User: The target is FliS, a flagellar secretion chaperone from Aquificota. Where does this antibody Fv meet it?

Target: MTNPYSAYENNYTQIESKEDLLIKTYEEILSLLNIAKFALQENDIKTKAESITKITDAILVLKASLDKESGREIAENLDKLYDFCIEELLKANTLNKEEHIQNVIEVLTPIYEGFKEARKNLNENR

Starting Fv: VH: QVQLVQSGAEVKKPGASVKVSCKGSGYTFTDVNIHWVRQAPGQRLEWIGEIETDDGYTRYNQKFKGRVTLTVDISASTAYMELSSLRSEDTAVYYCARILRGLRGLDIWGQGTLVTVSS VL: DVVMTQSPLSLPVTPGEPASISCRSSQSLKLFFFDDFLNWYLQKPGQSPQLLIYGVSNRASGVPDRFSGSGSGTDFTLKISRVEAEDVGVYYCMQDLLIPYTFGQGTKVEIK

Computed backbone of the complex, before any changes:
Amino acid sequence: MTNPYSAYENNYTQIESKEDLLIKTYEEILSLLNIAKFALQENDIKTKAESITKITDAILVLKASLDKESGREIAENLDKLYDFCIEELLKANTLNKEEHIQNVIEVLTPIYEGFKEARKNLNENR
Amino acid sequence: QVQLVQSGAEVKKPGASVKVSCKGSGYTFTDVNIHWVRQAPGQRLEWIGEIETDDGYTRYNQKFKGRVTLTVDISASTAYMELSSLRSEDTAVYYCARILRGLRGLDIWGQGTLVTVSS
Amino acid sequence: DVVMTQSPLSLPVTPGEPASISCRSSQSLKLFFFDDFLNWYLQKPGQSPQLLIYGVSNRASGVPDRFSGSGSGTDFTLKISRVEAEDVGVYYCMQDLLIPYTFGQGTKVEIK
Repeated sequence: MTNPYSAYENNYTQIESKEDLLIKTYEEILSLLNIAKFALQENDIKTKAESITKITDAILVLKASLDKESGREIAENLDKLYDFCIEELLKANTLNKEEHIQNVIEVLTPIYEGFKEARKNLNENR
Repeated sequence: QVQLVQSGAEVKKPGASVKVSCKGSGYTFTDVNIHWVRQAPGQRLEWIGEIETDDGYTRYNQKFKGRVTLTVDISASTAYMELSSLRSEDTAVYYCARILRGLRGLDIWGQGTLVTVSS
Repeated sequence: DVVMTQSPLSLPVTPGEPASISCRSSQSLKLFFFDDFLNWYLQKPGQSPQLLIYGVSNRASGVPDRFSGSGSGTDFTLKISRVEAEDVGVYYCMQDLLIPYTFGQGTKVEIK
């Protein structure tokens, strides 16, 4: 049964736009993480530093965008995982060790895959 | 070599449907998003939609509101665009183009498929 | 929809001379601290579009270094330092941040 306000929500619902933007953000972050990892392997410190800076700034925005009242446990867990990622990125940048970049990739990849699956399930219910 | 090869030109009457194929080769088919873009004679390029080849997730230009369907056949390395309820203003060259997931820019384009809608 | 506006729409050039094309978006194309979501394509006569520049200023593979892109937010520029005969065609800017993704009107570059 269609809610009479569904047309307004569907035409400009933030959930669909937010989901696509979130997925786009994660894909950009993961791409930059791989660029930084390759840059370290090639001793390209400038590219590594530029990439890590962009990733860190994006994660800080993601962290600041969490809704802990609506998201509760999920938002609290993401907040802690983002803090871990920021710490690892600082270590990667100062110590020039790719293991810290890899740690961030390993944290973010399952989260990204979970968001993609959730987006697909939401579209199937609409 | 990396390429996208599209099906041949189509002539349709108003109200009919058309299904254009786009076969990829020279790369791992599930690593990309396939976009569809059309160009009416003398007009700018117009984005129709995209499909993620790994899970079939689609995003559409709302202008085509319920008339367009994007699909993939992974085993055939082929993407499809079906446009229904054709009108004369749908006469255009239809392109498929790819982007590697996580990267930018439509780096490989198909040769285009002319769809002519005339009464 | 994000409106992309190019200027000029027609650009006759003398070979060897520089060329500059402006692209303006009706909304910011920034997402966090990533390169802005602005790309440039060239469509040569009778051909499919080809990618020239992605993310404002990054040249696609095989694109000569006489092509450069710049800009931020809503204002972007494509420059060709010395136009060659093979550079004729229609140049399009495109935003790929918000659906529907949109193209500019095109700038037709031709030899005068």

Model: The site is mostly helical, mixing charged residues such as Asp20, Lys24, Glu28 and Lys116 with nonpolar ones such as Ala58 and Val61. The structures here are computed, so every binding effect is a prediction too. Numbering is sequential along each chain. Antibody residues are marked heavy or light; unmarked numbered residues belong to FliS. Each trial is compared with the incumbent, the best design so far.

User: What does light Leu97Val in CDR-L3 do?

Model: It is predicted to be neutral. Leucine grazes target Lys24 and valine grazes Ile15, so there seems little to gain or lose. The starting design stays.

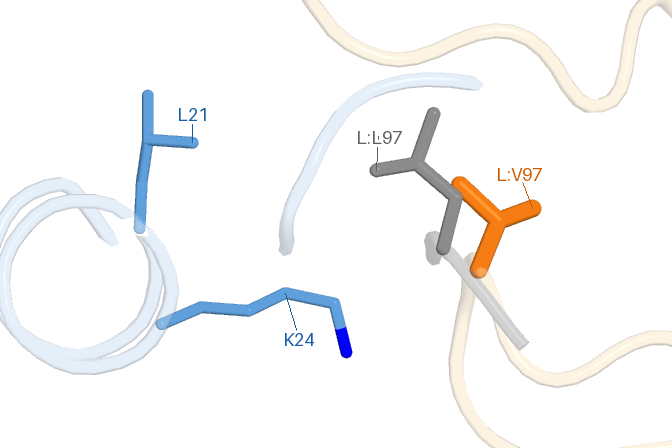
Light Leu97Val with target Leu21 and Lys24, showing the old side chain in gray, the new in orange and target residues in blue. Throughout, dashed lines are the polar contacts of just the one model drawn; the text follows the consensus of the predictions, so the two can differ.

User: And heavy Arg101Lys with heavy Leu103Gly, in CDR-H3?

Model: The pair comes out level and is not kept. Lysine, like arginine, leaves a positive charge near target Lys116, while glycine gives up only leucine's faint contact with Ser31.

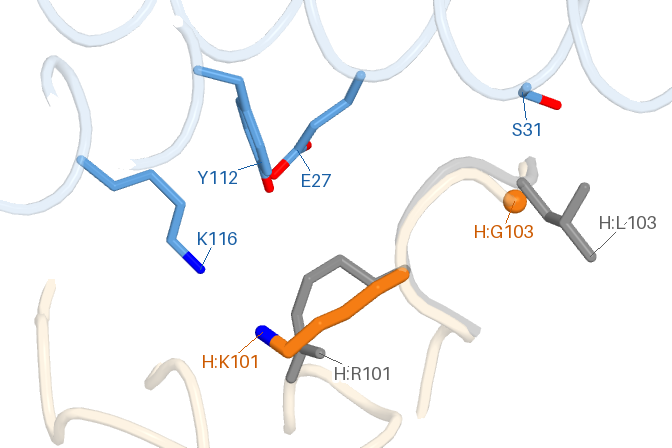
Heavy Arg101Lys and Leu103Gly with target Glu27, Ser31, Tyr112 and Lys116.

User: What about heavy Gly102Lys in that loop?

Model: Predicted binding is about the same, so glycine stays. Both residues hydrogen-bond to target Ser31 through the backbone, which may explain why the added side chain brings no advantage.

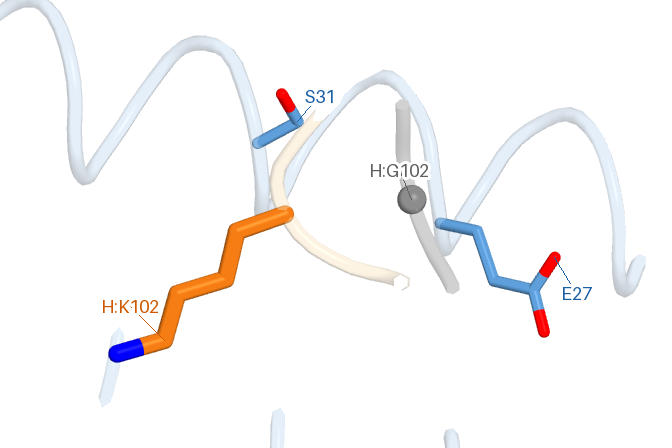
Heavy Gly102Lys with target Glu27 and Ser31.

User: How does heavy Arg59Lys in CDR-H2 fare?

Model: It is neutral in the prediction and is set aside. Arginine lies against target Asp20 in a salt bridge, whereas lysine hardly reaches it. That bridge seems dispensable, at least with the positive charge retained.

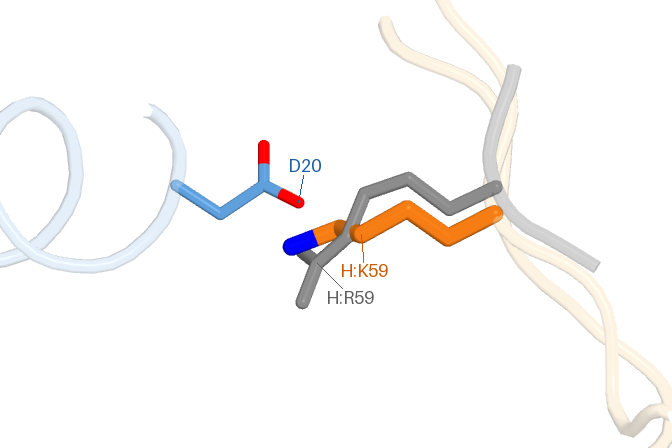
Heavy Arg59Lys with target Asp20.

User: What about light Leu31Ile with light Phe37Tyr, in CDR-L1?

Model: The model finds no real difference, and the incumbent stands. Leucine rests against target Lys24, while isoleucine only skims Ile15, Leu21 and Thr25. Tyrosine preserves phenylalanine's contact with Lys24.

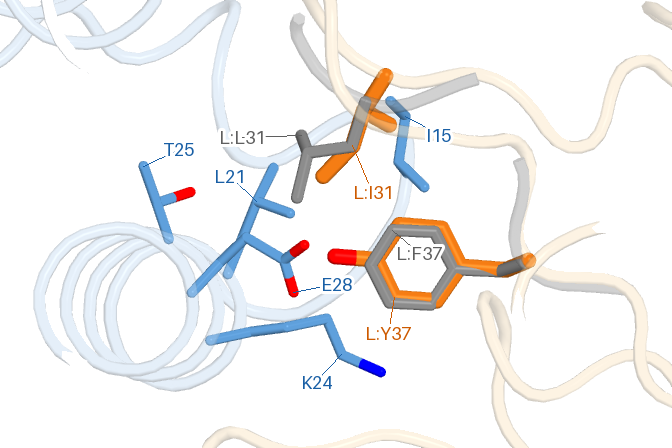
Light Leu31Ile and Phe37Tyr with target Ile15, Leu21, Lys24, Thr25 and Glu28.

User: And light Phe37Tyr alone?

Model: It is predicted to be beneficial and becomes the incumbent. The ring still meets target Lys24, but now also contacts Glu28 and hydrogen-bonds to it. Tyrosine's hydroxyl is a good donor for a carboxylate, a plausible source of the gain. That bond was absent alongside light Leu31Ile, suggesting that the isoleucine masked the benefit.

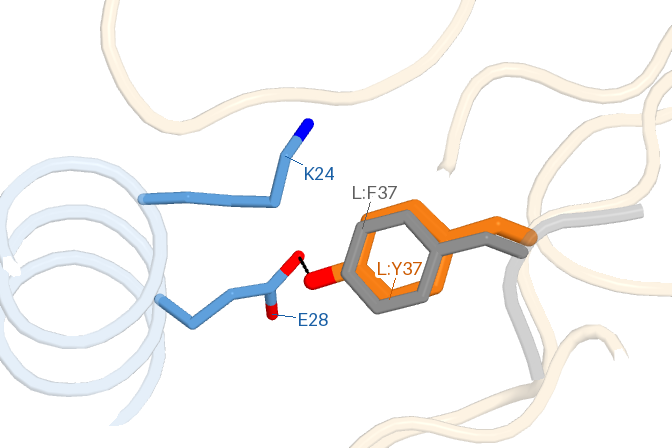
Light Phe37Tyr with target Lys24 and Glu28.

User: What does heavy Arg59Tyr do?

Model: It comes out behind in the prediction and is dropped. In the incumbent, arginine touches target Asp20 and forms a salt bridge with Glu16, though it sits near positive Lys24. Tyrosine keeps the Asp20 contact and hydrogen-bonds to Arg119, but loses the bridge, and heavy Tyr57 lets go of Asp20. Since lysine was tolerated, this acidic patch probably prefers a positive partner.

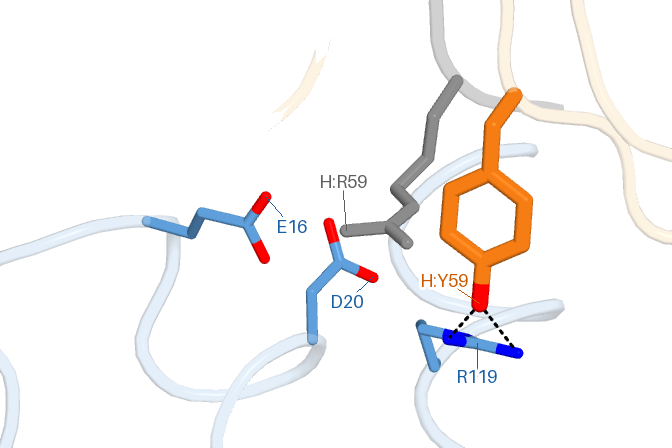
Heavy Arg59Tyr with target Glu16, Asp20 and Arg119.

User: How about light Tyr101Phe in CDR-L3?

Model: The predicted effect is neutral, so tyrosine remains. Removing the hydroxyl removes a hydrogen bond to target Lys24, leaving a ring that just brushes Glu16. This bond apparently contributes little.

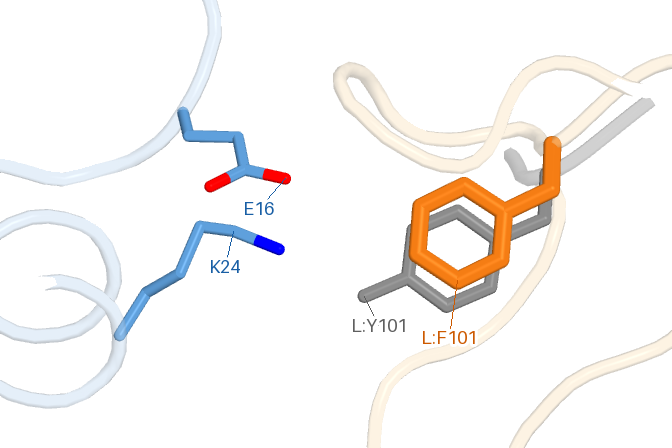
Light Tyr101Phe with target Glu16 and Lys24.

User: And heavy Arg59Tyr together with light Asp35Pro in CDR-L1?

Model: That design is less likely to bind, by the model, and is discarded. Tyrosine again trades the salt bridge with target Glu16 for a hydrogen bond to Arg119, while proline forfeits aspartate's bridge to Lys54. The heavy mutation was unfavorable alone, so the proline's share is unclear.

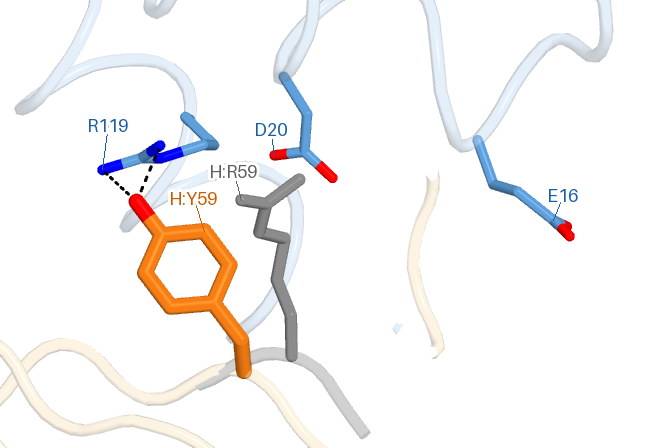
Heavy Arg59Tyr with target Glu16, Asp20 and Arg119.

User: What happens with heavy Arg101Glu?

Model: It ties in the prediction and is not adopted. Arginine leans on target Glu27 near positive Lys116; glutamate finds no lasting contact. Any relief from repulsion may be offset by losses, including the salt bridge from heavy Asp54 to target Lys116.

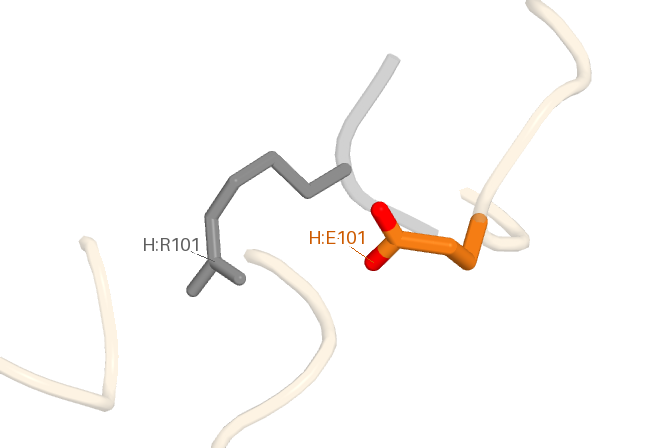
Heavy Arg101Glu, with the old binder laid onto the new pose and no target residue near enough to draw.

User: And light Leu98Val in CDR-L3?

Model: This is predicted to be neutral, leaving leucine in place. Leucine sits against target Ile15, while the shorter valine only grazes Ile15 and Glu16, so close packing there seems unimportant.

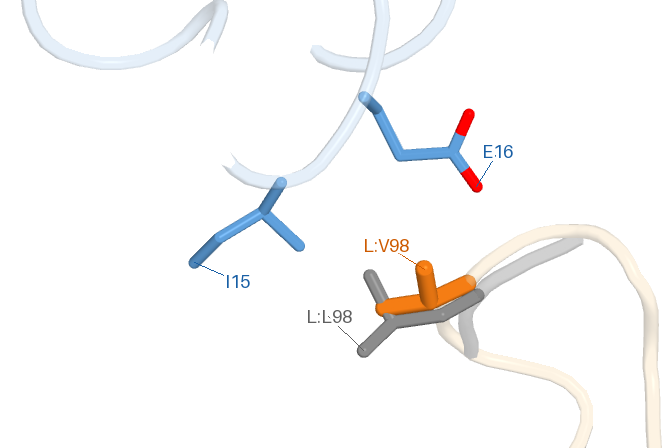
Light Leu98Val with target Ile15 and Glu16.

User: What does light Phe34Tyr in CDR-L1 do?

Model: It is predicted to be deleterious, so phenylalanine stays. The original ring nestles among target Thr25, Glu28, Leu32 and Ala58. Tyrosine gains a hydrogen bond to Thr25 but loses Leu32 and Ala58, and neighboring loop contacts rearrange. A hydroxyl probably suits this partly nonpolar surface poorly.

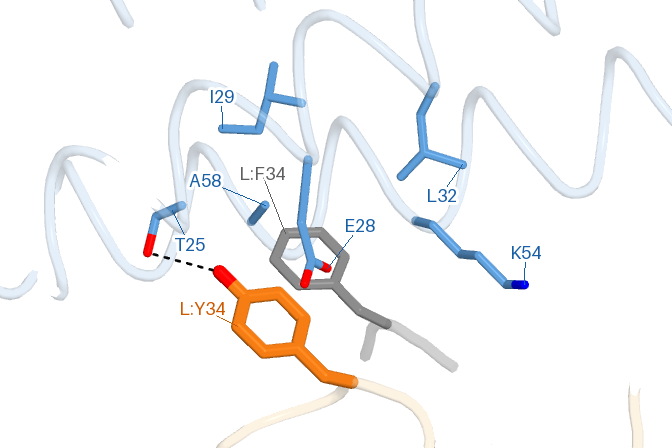
Light Phe34Tyr with target Thr25, Glu28, Leu32 and Ala58.

User: How about heavy Gly102Asn with light Phe34Tyr?

Model: The pair falls far behind in the prediction and is rejected. Beforehand, glycine lightly touches target Glu27 and Ser31, and phenylalanine occupies its patch. Afterward, the antibody cannot be placed reliably, so contacts cannot explain the result. The drop exceeds that for tyrosine alone, suggesting that asparagine adds harm in this combination.

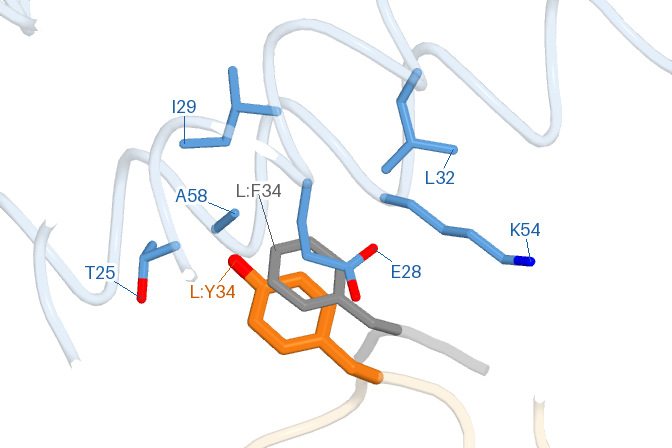
Light Phe34Tyr with target Thr25, Glu28, Ile29, Leu32, Lys54 and Ala58.

User: And heavy Ile99Ser with heavy Arg101Pro, in CDR-H3?

Model: Together they come out ahead in the prediction, and both join the incumbent. Neither isoleucine nor serine makes a sustained target contact. Proline keeps arginine's contact with Glu27 without placing a positive charge near Lys116, which neither lysine nor glutamate achieved. It may also stiffen the loop, but serine could affect loop shape too, so neither mutation can take the credit alone.

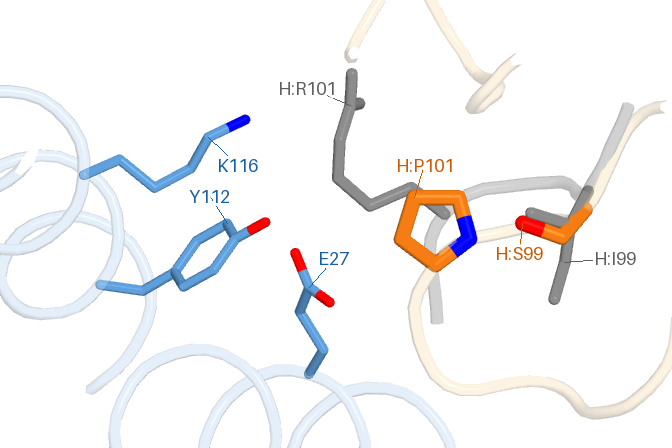
Heavy Ile99Ser and Arg101Pro with target Glu27, Tyr112 and Lys116.

User: What about light Phe32Asn in CDR-L1?

Model: By the model, it is more likely to bind, and it is carried forward. Phenylalanine lies against target Thr25 and Val61. Asparagine fits against Ala58 and Val61 and hydrogen-bonds to the Ala58 backbone, while light Phe33 also reaches target Val61. The compact amide may seat the loop better, outweighing lost heavy-chain contacts with Glu16 and Asp20.

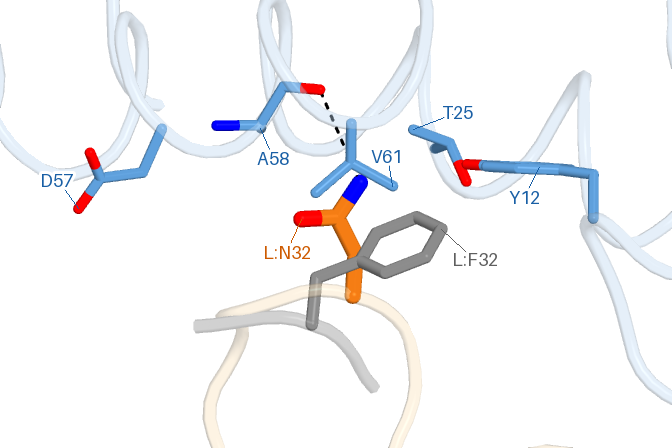
Light Phe32Asn with target Thr25, Ala58 and Val61.

User: And light Asn32Trp?

Model: The prediction puts it behind, so asparagine stays. Tryptophan contacts target Thr25 and Val61 and hydrogen-bonds to Thr25, but gives up the Ala58 backbone bond. Light Leu97 and light Leu98 also lose target Leu21. With both aromatics trailing asparagine, this spot appears to favor a small polar group over bulk.

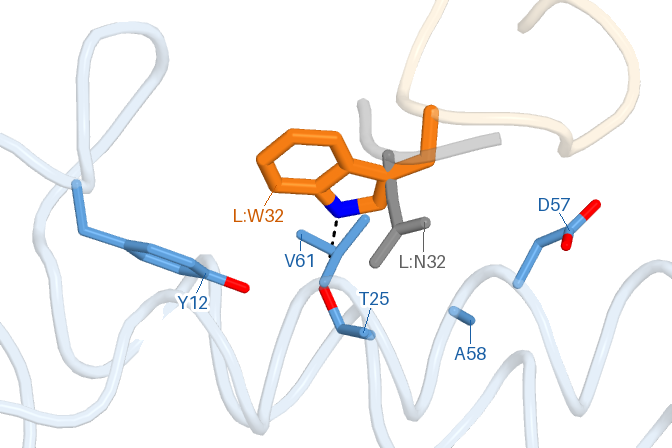
Light Asn32Trp with target Thr25, Ala58 and Val61.

User: Which design is best overall?

Model: The one carrying heavy Ile99Ser and Arg101Pro with light Phe32Asn and Phe37Tyr. It comes out far ahead of the start in the prediction, with a confidently modeled interface.

Final Fv: VH: QVQLVQSGAEVKKPGASVKVSCKGSGYTFTDVNIHWVRQAPGQRLEWIGEIETDDGYTRYNQKFKGRVTLTVDISASTAYMELSSLRSEDTAVYYCARSLPGLRGLDIWGQGTLVTVSS VL: DVVMTQSPLSLPVTPGEPASISCRSSQSLKLNFFDDYLNWYLQKPGQSPQLLIYGVSNRASGVPDRFSGSGSGTDFTLKISRVEAEDVGVYYCMQDLLIPYTFGQGTKVEIK

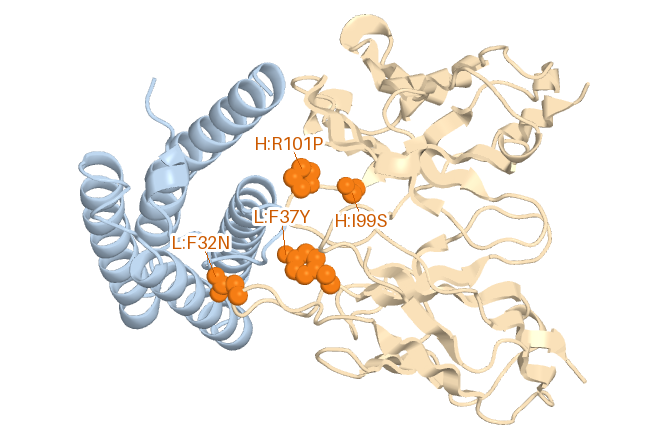
The final complex, with FliS pale blue, the antibody pale orange and side chains that differ from the start as orange spheres.

User: What does this target want from a binder?

Model: In CDR-L1, the predictions favor a small amide at light 32 for the target's Ala58 backbone, a nonpolar ring at light 34, and tyrosine at light 37 to meet Lys24 and Glu28, with leucine retained at light 31. They also favor a positive side chain at heavy 59, near target Asp20, and heavy Ser99 paired with heavy Pro101.

Other modeled contacts persist, though no trial tests them. Acidic heavy Glu52 and heavy Asp54 pair with target Lys116, aromatic heavy Tyr57 lies along Arg119, Lys120 and Asn123, and basic heavy Arg104 bridges to Glu28.

The predictions argue against tyrosine at heavy 59 or light 34, the latter especially with heavy Asn102, and against bulky aromatics at light 32. A new hydrogen bond is not enough in itself: its value seems to depend on the packing or charge pairing it displaces.